# An antibody Fv against the carrier domain of nonribosomal peptide synthetase 2

The starting design is an antibody Fv set against helices and an adjoining loop of its target, the carrier domain of nonribosomal peptide synthetase 2 from Cochliobolus heterostrophus. Every structure and binding outcome here is computed, and none comes from measurement.

Target sequence: SKTESEVRNILAHISKTPTENISPLTSIYQLGLDSISAVQIASALRSQGYTIKATDVLKHTTCNDLAEHLDQIS

Starting design: VH: DVQLQESGPSLVKPSQTLSLTCSVTGDSITSGIWSWIRKFPGNRLEYMGFVDGSGETDYNPSLKSRISITRDTSKNQYYLDLNSVTTEDTATYYCANLRKAYWGQGTLVTVSA VL: DIVLTQSPATLSVTPGNSVSLSCRASQSVTQFLHWYQQKSHESPRLLIKYASTLQSGIPSRFSGSGSGTDFTLSINSVETEDFGMYFCQQSIQFPLTFGGGTKLEIK

Predicted structure:
């Protein structure tokens, strides 16, 4: 989905991982990211126009789960 | 349809606070990212900051502690305060929601003695 | 801050000809690069989002390409209504930043 693509590109940017190595089921933890990284992820998502907090990122740790949550709150 | 409308003074003296209001109709400011952006003479655009749907803010470091963005959800309005202005703050100020491609018409604020 | 450098600063064109405008980012913005048009006394108008997606209501003569650091806005067969300023804008990293603009003017 378009939202999944946004999430994948953000995760790739923050983790310095190529986008082709990130699947819909890849978790932030598999990318070596942690709860501090959730603040960075939330900040990047707010730059895209989403209202989201780091705590929401921590509840939805895979690319597709986070994208689904973002679609629900939009 | 959604409309964003800036309002406030067109002339502000140096060292004063520039205060603007964005009135939003047709959509609620309780969701999304609601921004202030300015365009200087010479066509340079600067992103100033936002308030989000939960009331959280973030500001361009270039404005340091001079900027404050607030909101009143009961009026569906959000606000810009820019302290200690100089002539370099003369610009056209826009309120905007970039993700939804909403822009106000812009208001020129001149800072002059 | 991510610096967006647009070139050329001014582009003179006869209506009917095609043009390309360049935007280069100081670091990768992935696909989070957007293009705006601004005519005199108007607000910016979103043309292209996410490097290549045409915004609803924008004529198909506008197109965008690129990824990472190098981006192009193309206007196929320029019309008289297309003259004005064009800005690129990145959204991968706060603060959001705009390019310095390209002025498209009649030759």

Numbering runs sequentially along each chain, and antibody residues are marked heavy or light.

The light chain covers the target's helical residues, with light F32 lying against E6, N9, I10 and Q48. The heavy chain meets target R46 and the loop from G49 to T51. Heavy R99 spans the two regions, reaching both target E6 and the loop. Each candidate carries swaps made on the template, the best design so far, which at first is the starting design.

## Light Y to Q at position 50, I to K at 92 and F to T at 94

Versus the template, this candidate is predicted to bind about equally well, though in a different pose. Originally, light Y50 hydrogen-bonds to target E6, light I92 rests against I10 and H13, and light F94 grazes S47. Now light K92 lies on target Y29, while light Q50 and T94 only brush G32 and S35. With the whole Fv repositioned, the tie says little about the original contacts. The template stays.

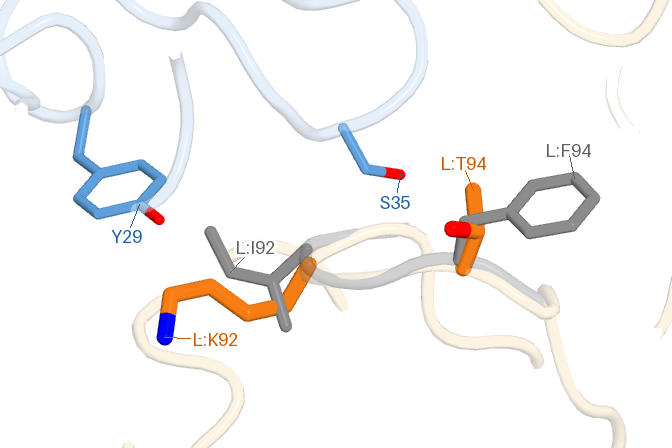
Light I to K at 92 and F to T at 94, with the old binder overlaid on the new pose: old side chains gray, new ones orange, target Y29 and S35 blue. In every panel, a dashed line is a polar contact in that particular model; the discussion ignores those that don't recur across predictions.

## Light S to D at position 91 and L to Q at 96

Compared with the template, the binder carrying these swaps shows a large loss of predicted affinity. In the template's CDR-L3, light S91 hydrogen-bonds to target Q48 through both backbone and side chain, and light L96 leans on S47. The candidate cannot be placed reliably. Burying a charge beside Q48 may be costly, as may making the leucine polar. Neither swap is kept.

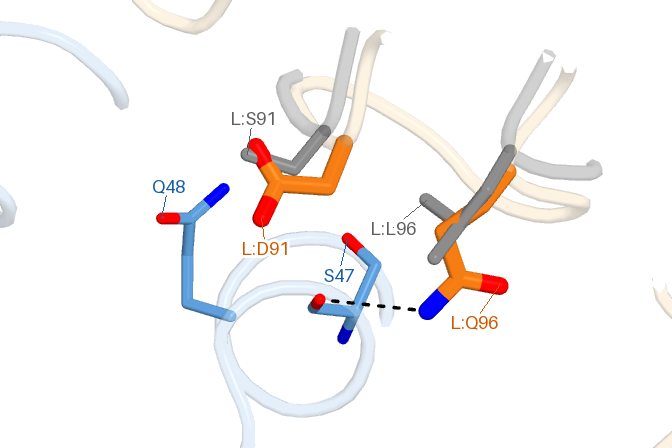
Light S to D at 91 and L to Q at 96, with target S47 and Q48.

## Heavy S to E at position 31 and I to L at 33

According to the prediction, this CDR-H1 variant binds worse than the template. Heavy S31 only skims target T51 and I73, whereas heavy I33 sits against R46, G49 and Y50. That makes the reshaped side chain at 33 the likelier cause, although no dependable pose emerges to confirm it.

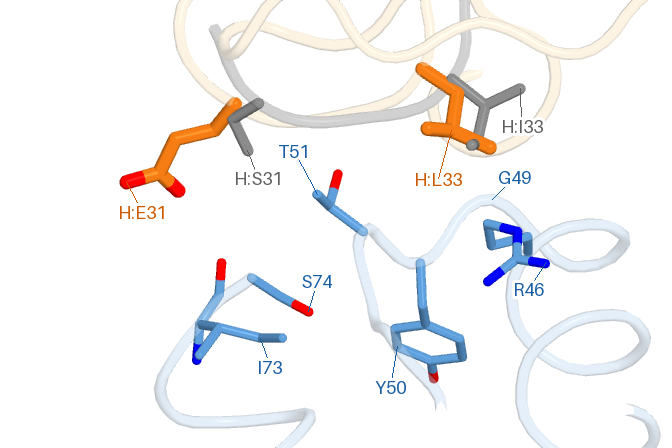
Heavy S to E at 31 and I to L at 33, with target R46, G49, Y50 and T51.

## Light S to L at position 91

Versus the template, S to L at light position 91 is predicted to bind far worse. Leucine cannot supply the serine hydroxyl's hydrogen bond to target Q48, and it needs more room. The pose becomes uncertain. Because this swap stands alone, it suggests that the site prefers a small polar residue.

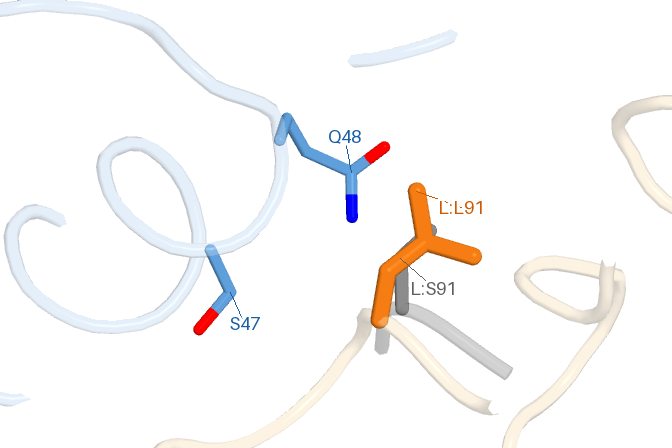
Light S to L at 91, with target S47 and Q48.

## Light Y to V at position 50

Compared with the template, the binder carrying Y to V at light position 50 shows essentially no change in predicted affinity. The CDR-L2 tyrosine lies against target E6 and hydrogen-bonds to it, while valine makes no lasting contact. Elsewhere, light T30 comes to rest on target H13. Either the tyrosine contributes little or the new contact offsets its loss. The template keeps tyrosine.

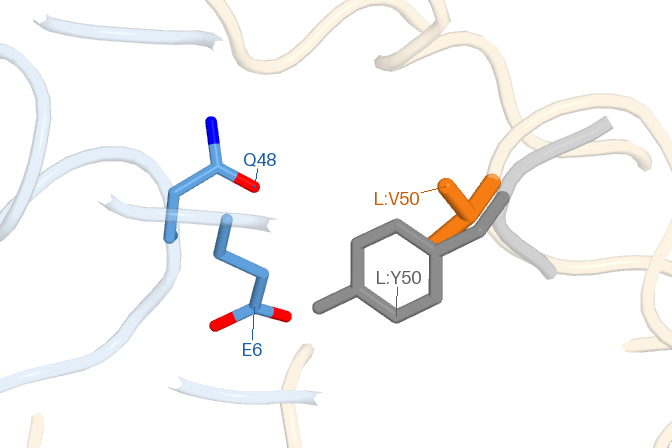
Light Y to V at 50, with target E6 and Q48.

## Heavy D to S at position 52, light F to Y at 32 and light S to D at 91

According to the prediction, this variant binds far worse than the template. The swaps alter heavy D52 where it meets target T51, add a hydroxyl to the closely surrounded light F32 ring, and again put aspartate beside target Q48. No clear binding mode results, and their effects cannot be separated.

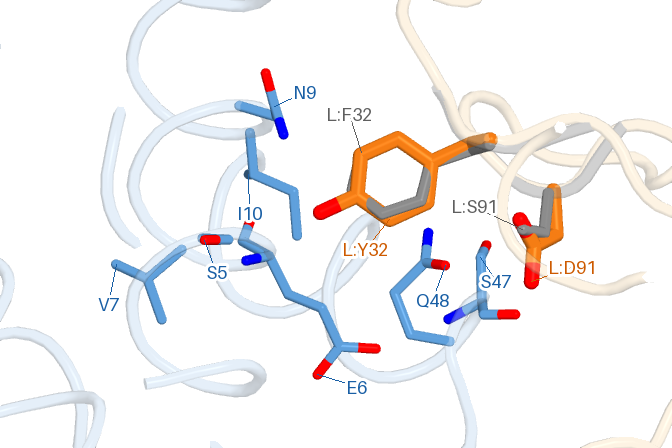
Light F to Y at 32 and S to D at 91, overlaid on the template's pose, with target E6, N9, I10 and Q48.

## Heavy I to V at position 33, light S to R at 28 and light S to D at 91

Versus the template, this candidate is expected to bind worse. Valine trims the heavy side chain facing target R46, G49 and Y50, and arginine replaces a CDR-L1 serine that scarcely reaches H13. The new contacts are unresolved. Losing the light S91 hydroxyl at target Q48 could mask whatever the other swaps do.

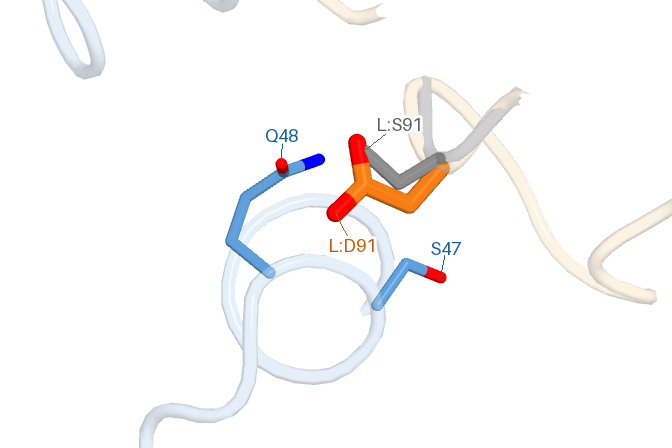
Light S to D at 91, overlaid on the template's pose, with target S47 and Q48.

## Heavy G to D at position 53, heavy R to Y at 99 and light S to D at 91

Compared with the template, the binder carrying these swaps shows a steep fall in computed affinity. Heavy R99, in CDR-H3, forms a salt bridge with target E6 that neutral tyrosine cannot reproduce. The aspartates bring charge to where the heavy G53 backbone bonds to target T51 and light S91 bonds to Q48. Any of these changes could explain why the candidate finds no settled position.

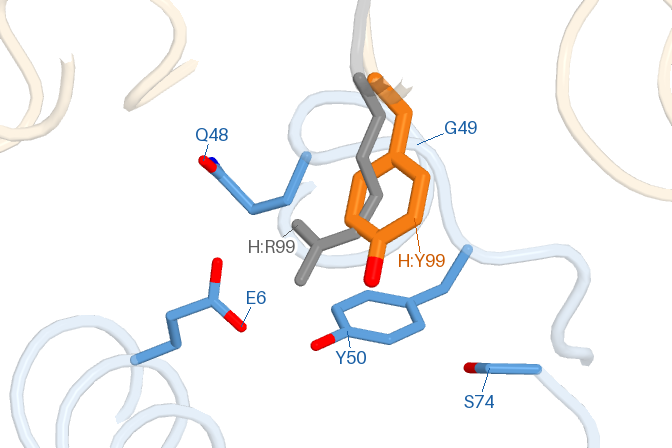
Heavy R to Y at 99, overlaid on the template's pose, with target E6, Q48, G49 and Y50.

## Heavy R to L at position 99, light S to H at 28 and light F to Y at 32

The prediction has this variant binding worse than the template. Leucine offers hydrocarbon surface to target G49 and Y50 but no charge for E6. Tyrosine enlarges the light ring facing target N9 and I10, while light position 28 is peripheral. Without a trustworthy pose, the lost arginine is only a plausible cause.

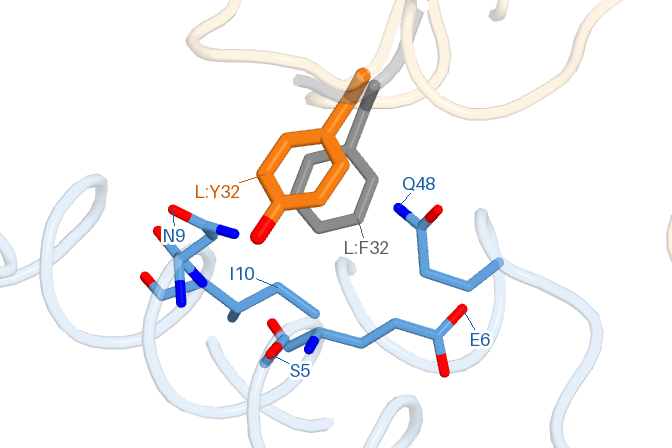
Light F to Y at 32, overlaid on the template's pose, with target E6, N9, I10 and Q48.

## Heavy R to K at position 99

Versus the template, R to K at heavy position 99 is predicted to bind worse. Besides pairing with target E6, arginine hydrogen-bonds to target Y50 and the Q48 backbone. Lysine keeps the charge, yet the complex is no longer well defined. The site probably needs the flat guanidinium group, which donates hydrogen bonds across a wider span than lysine's amine.

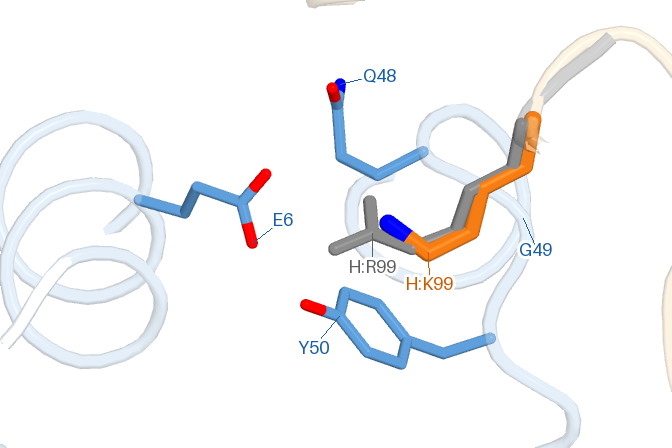
Heavy R to K at 99, with target E6, Q48, G49 and Y50.

## Heavy I to A at position 33

Compared with the template, the binder carrying I to A at heavy position 33 shows a large gain in predicted affinity. Isoleucine touches target R46, G49 and Y50, whereas alanine touches only G49, and the heavy G32 backbone loses its hydrogen bond to T51. In exchange, heavy D52 and D58 form salt bridges with target R46. Removing bulk apparently lets that arginine reach acidic partners already present on the antibody. This candidate becomes the template.

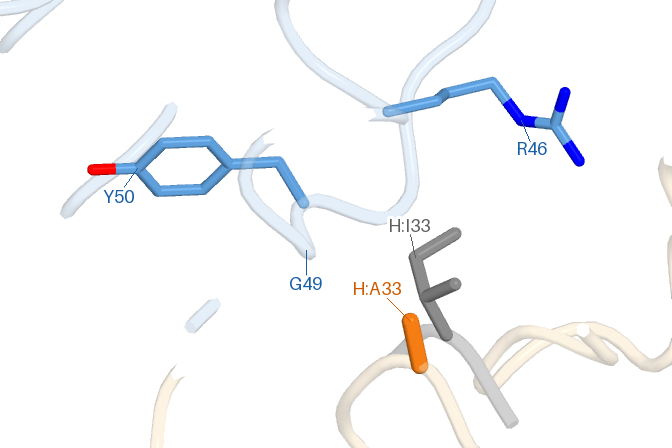
Heavy I to A at 33, with target R46, G49 and Y50.

## Heavy D to I at position 52 and light F to D at 94

According to the prediction, this variant binds far worse than the new template. Isoleucine removes the CDR-H2 carboxylate that now pairs with target R46, and aspartate replaces a ring in faint contact with S47. The candidate's placement is uncertain. The result fits an important role for the salt bridge, without isolating it.

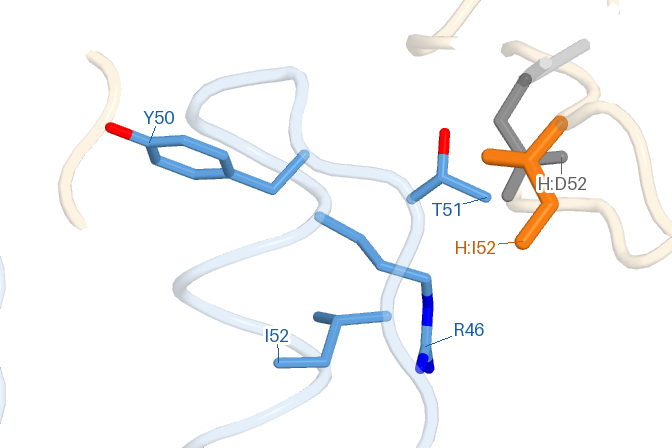
Heavy D to I at 52, with target R46, Y50 and T51.

## Heavy G to S at position 53 and light I to L at 92

Versus the template, this candidate is predicted to bind better. Heavy S53 keeps glycine's backbone hydrogen bond to target T51 and also bonds to it through the new hydroxyl. Light L92 stays against target H13 but leaves I10, and the light F94 backbone gains a hydrogen bond to S47. The added polar contacts may account for the gain. Both swaps enter the template.

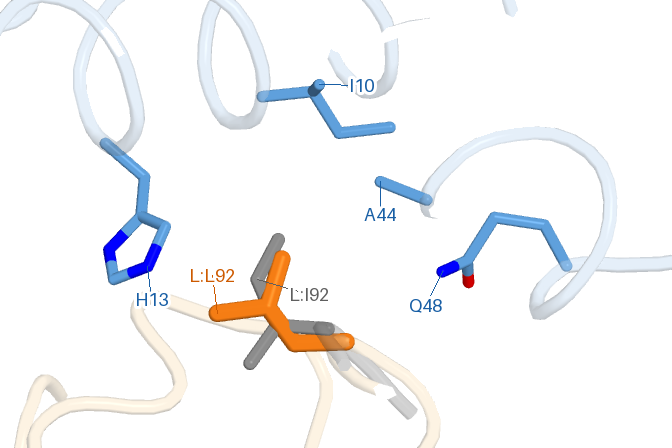
Light I to L at 92, with target I10, H13, A44 and Q48.

## Heavy E to K at position 56 and light F to L at 32

Compared with the template, the binder carrying this pair shows a large loss of modelled affinity. Heavy E56 lies at the fringe of target R46, where lysine could be repelled. In CDR-L1, leucine lacks the broad face that light F32 presents to target E6, N9, I10 and Q48. No credible pose is available to distinguish these explanations.

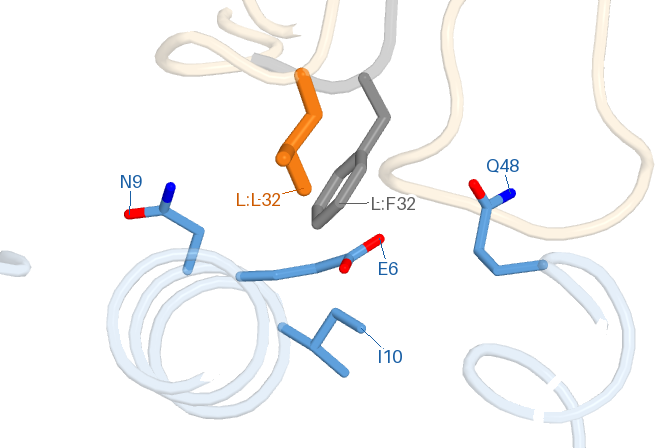
Light F to L at 32, with target E6, N9, I10 and Q48.

## Heavy S to E at position 54, light Q to P at 31 and light F to L at 94

According to the prediction, this variant binds better than the template. Heavy E54 settles against target T51 and light P31 against N9, where the template's residues make only glancing contact. Light L94 rests on target S47 instead of hydrogen-bonding to it.

New backbone hydrogen bonds join heavy T57 to target R46, light T30 to H13, and light S91 to S47. Heavy D58 loses its salt bridge with R46, but light K49 is no longer close to the like-charged target K2. The benefit seems spread across the interface, and all three swaps are carried forward.

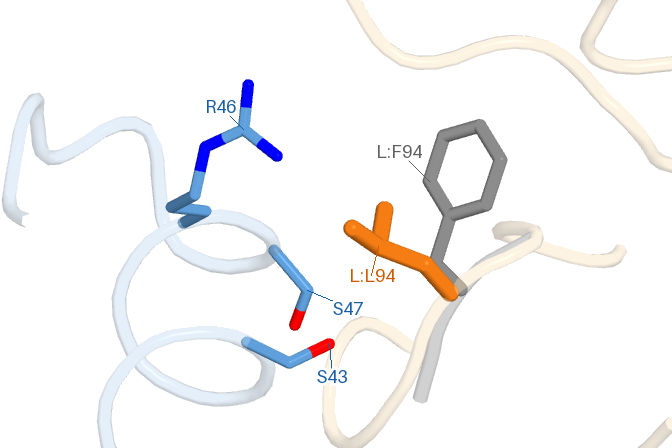
Light F to L at 94, with target S43, R46 and S47.

## Heavy A to D at position 33 and light Y to W at 50

Versus the template, this candidate is predicted to bind far worse. Heavy D33 retains contact with target G49 and adds a hydrogen bond to T51. Light W50 covers target K2 and E6 but lacks tyrosine's hydrogen bond to E6. Heavy T57 also loses its bond to target R46, and light L96 its contact with S47. The larger side chains may disturb the surrounding fit despite their local gains.

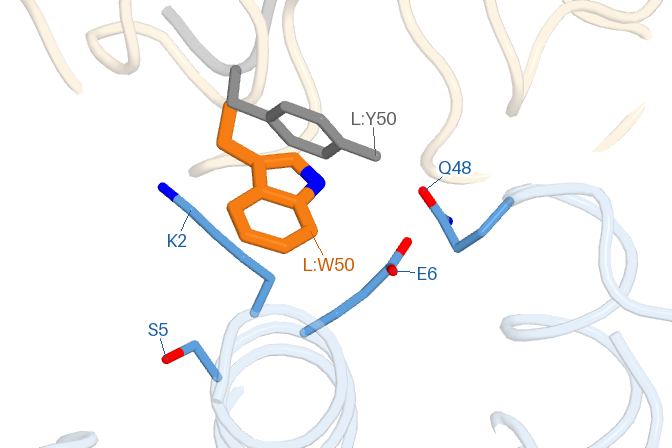
Light Y to W at 50, with target K2, S5 and E6.

## Heavy R to K at position 99, light P to V at 31 and light F to H at 32

Compared with the template, the binder carrying these swaps shows a sharp drop in predicted affinity. Lysine again replaces the arginine linking target E6, Q48 and Y50. Valine replaces the proline against target N9, and histidine offers the helices a smaller, more polar ring. The pose is indeterminate, but the light swaps may compound the cost already seen for lysine alone.

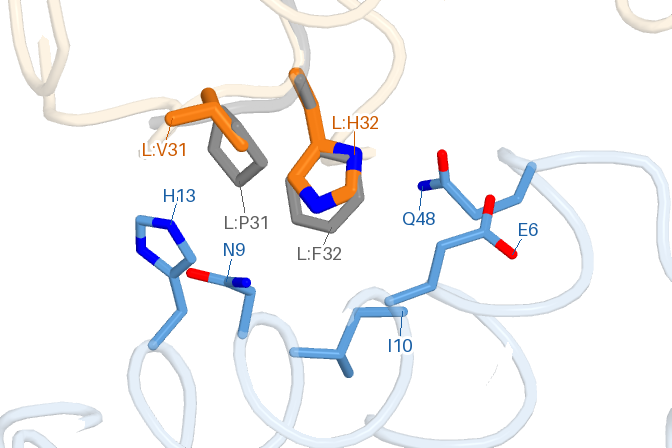
Light P to V at 31 and F to H at 32, overlaid on the template's pose, with target E6, N9, I10 and H13.

## Light Y to R at position 50 and L to V at 92

The prediction has this variant binding far worse than the template. Light R50 trades tyrosine's hydrogen bond to target E6 for a salt bridge, but also approaches the positive K2. Light V92 still meets target H13, as leucine does, yet the light T30 backbone loses its bond to that histidine. Repulsion and the lost bond may together outweigh the new ion pair. The template stays.

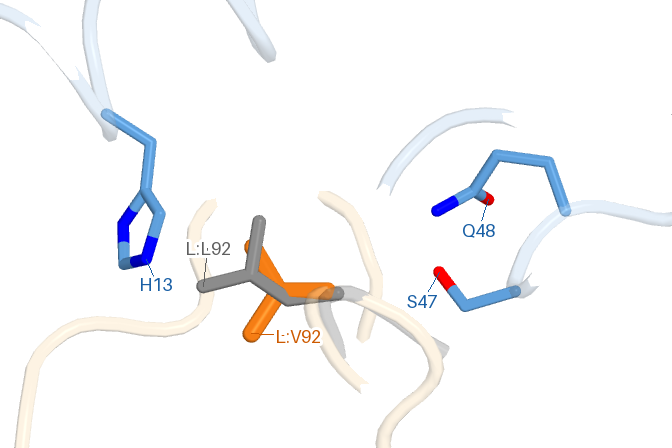
Light L to V at 92, with target H13, S47 and Q48.

## The final design

The best design carries heavy I to A at position 33, G to S at 53 and S to E at 54, together with light Q to P at 31, I to L at 92 and F to L at 94. It is predicted to bind far better than the starting design, and its interface is modelled with confidence.

Final sequence: VH: DVQLQESGPSLVKPSQTLSLTCSVTGDSITSGAWSWIRKFPGNRLEYMGFVDSEGETDYNPSLKSRISITRDTSKNQYYLDLNSVTTEDTATYYCANLRKAYWGQGTLVTVSA VL: DIVLTQSPATLSVTPGNSVSLSCRASQSVTPFLHWYQQKSHESPRLLIKYASTLQSGIPSRFSGSGSGTDFTLSINSVETEDFGMYFCQQSLQLPLTFGGGTKLEIK

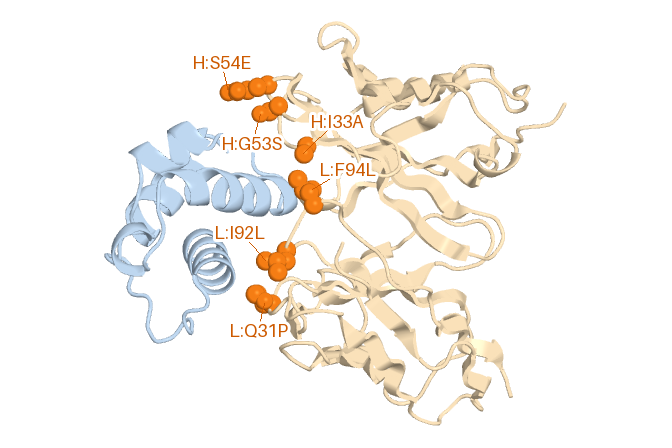
The whole final complex, with the target pale blue, the binder pale orange and the side chains that differ from the start as orange spheres.

## What this target wants from a binder

At the center of the site, the predictions favor arginine at heavy 99 to link target E6, Q48 and Y50, and a small hydrogen-bonding serine at light 91 facing Q48. They also favor alanine at heavy 33, which appears to leave room for target R46 to pair with heavy D52. Single swaps support the choices at 99, 91 and 33.

Evidence from combined swaps is less direct. It favors keeping phenylalanine at light 32 against the helices and aspartate at heavy 52. Around them, it favors serine and glutamate at heavy 53 and 54 beside target T51, proline at light 31 on N9, and leucines at light 92 and 94 on H13 and S47.

The predictions argue against replacing heavy R99, even with lysine, and against bulk or charge at light 91 or heavy 33. Light position 50 tolerates valine in the starting design, but candidates with tryptophan or arginine there, both reaching target K2, fare poorly. A new contact is best judged together with what it displaces, since on this target a smaller side chain can give the better predicted fit.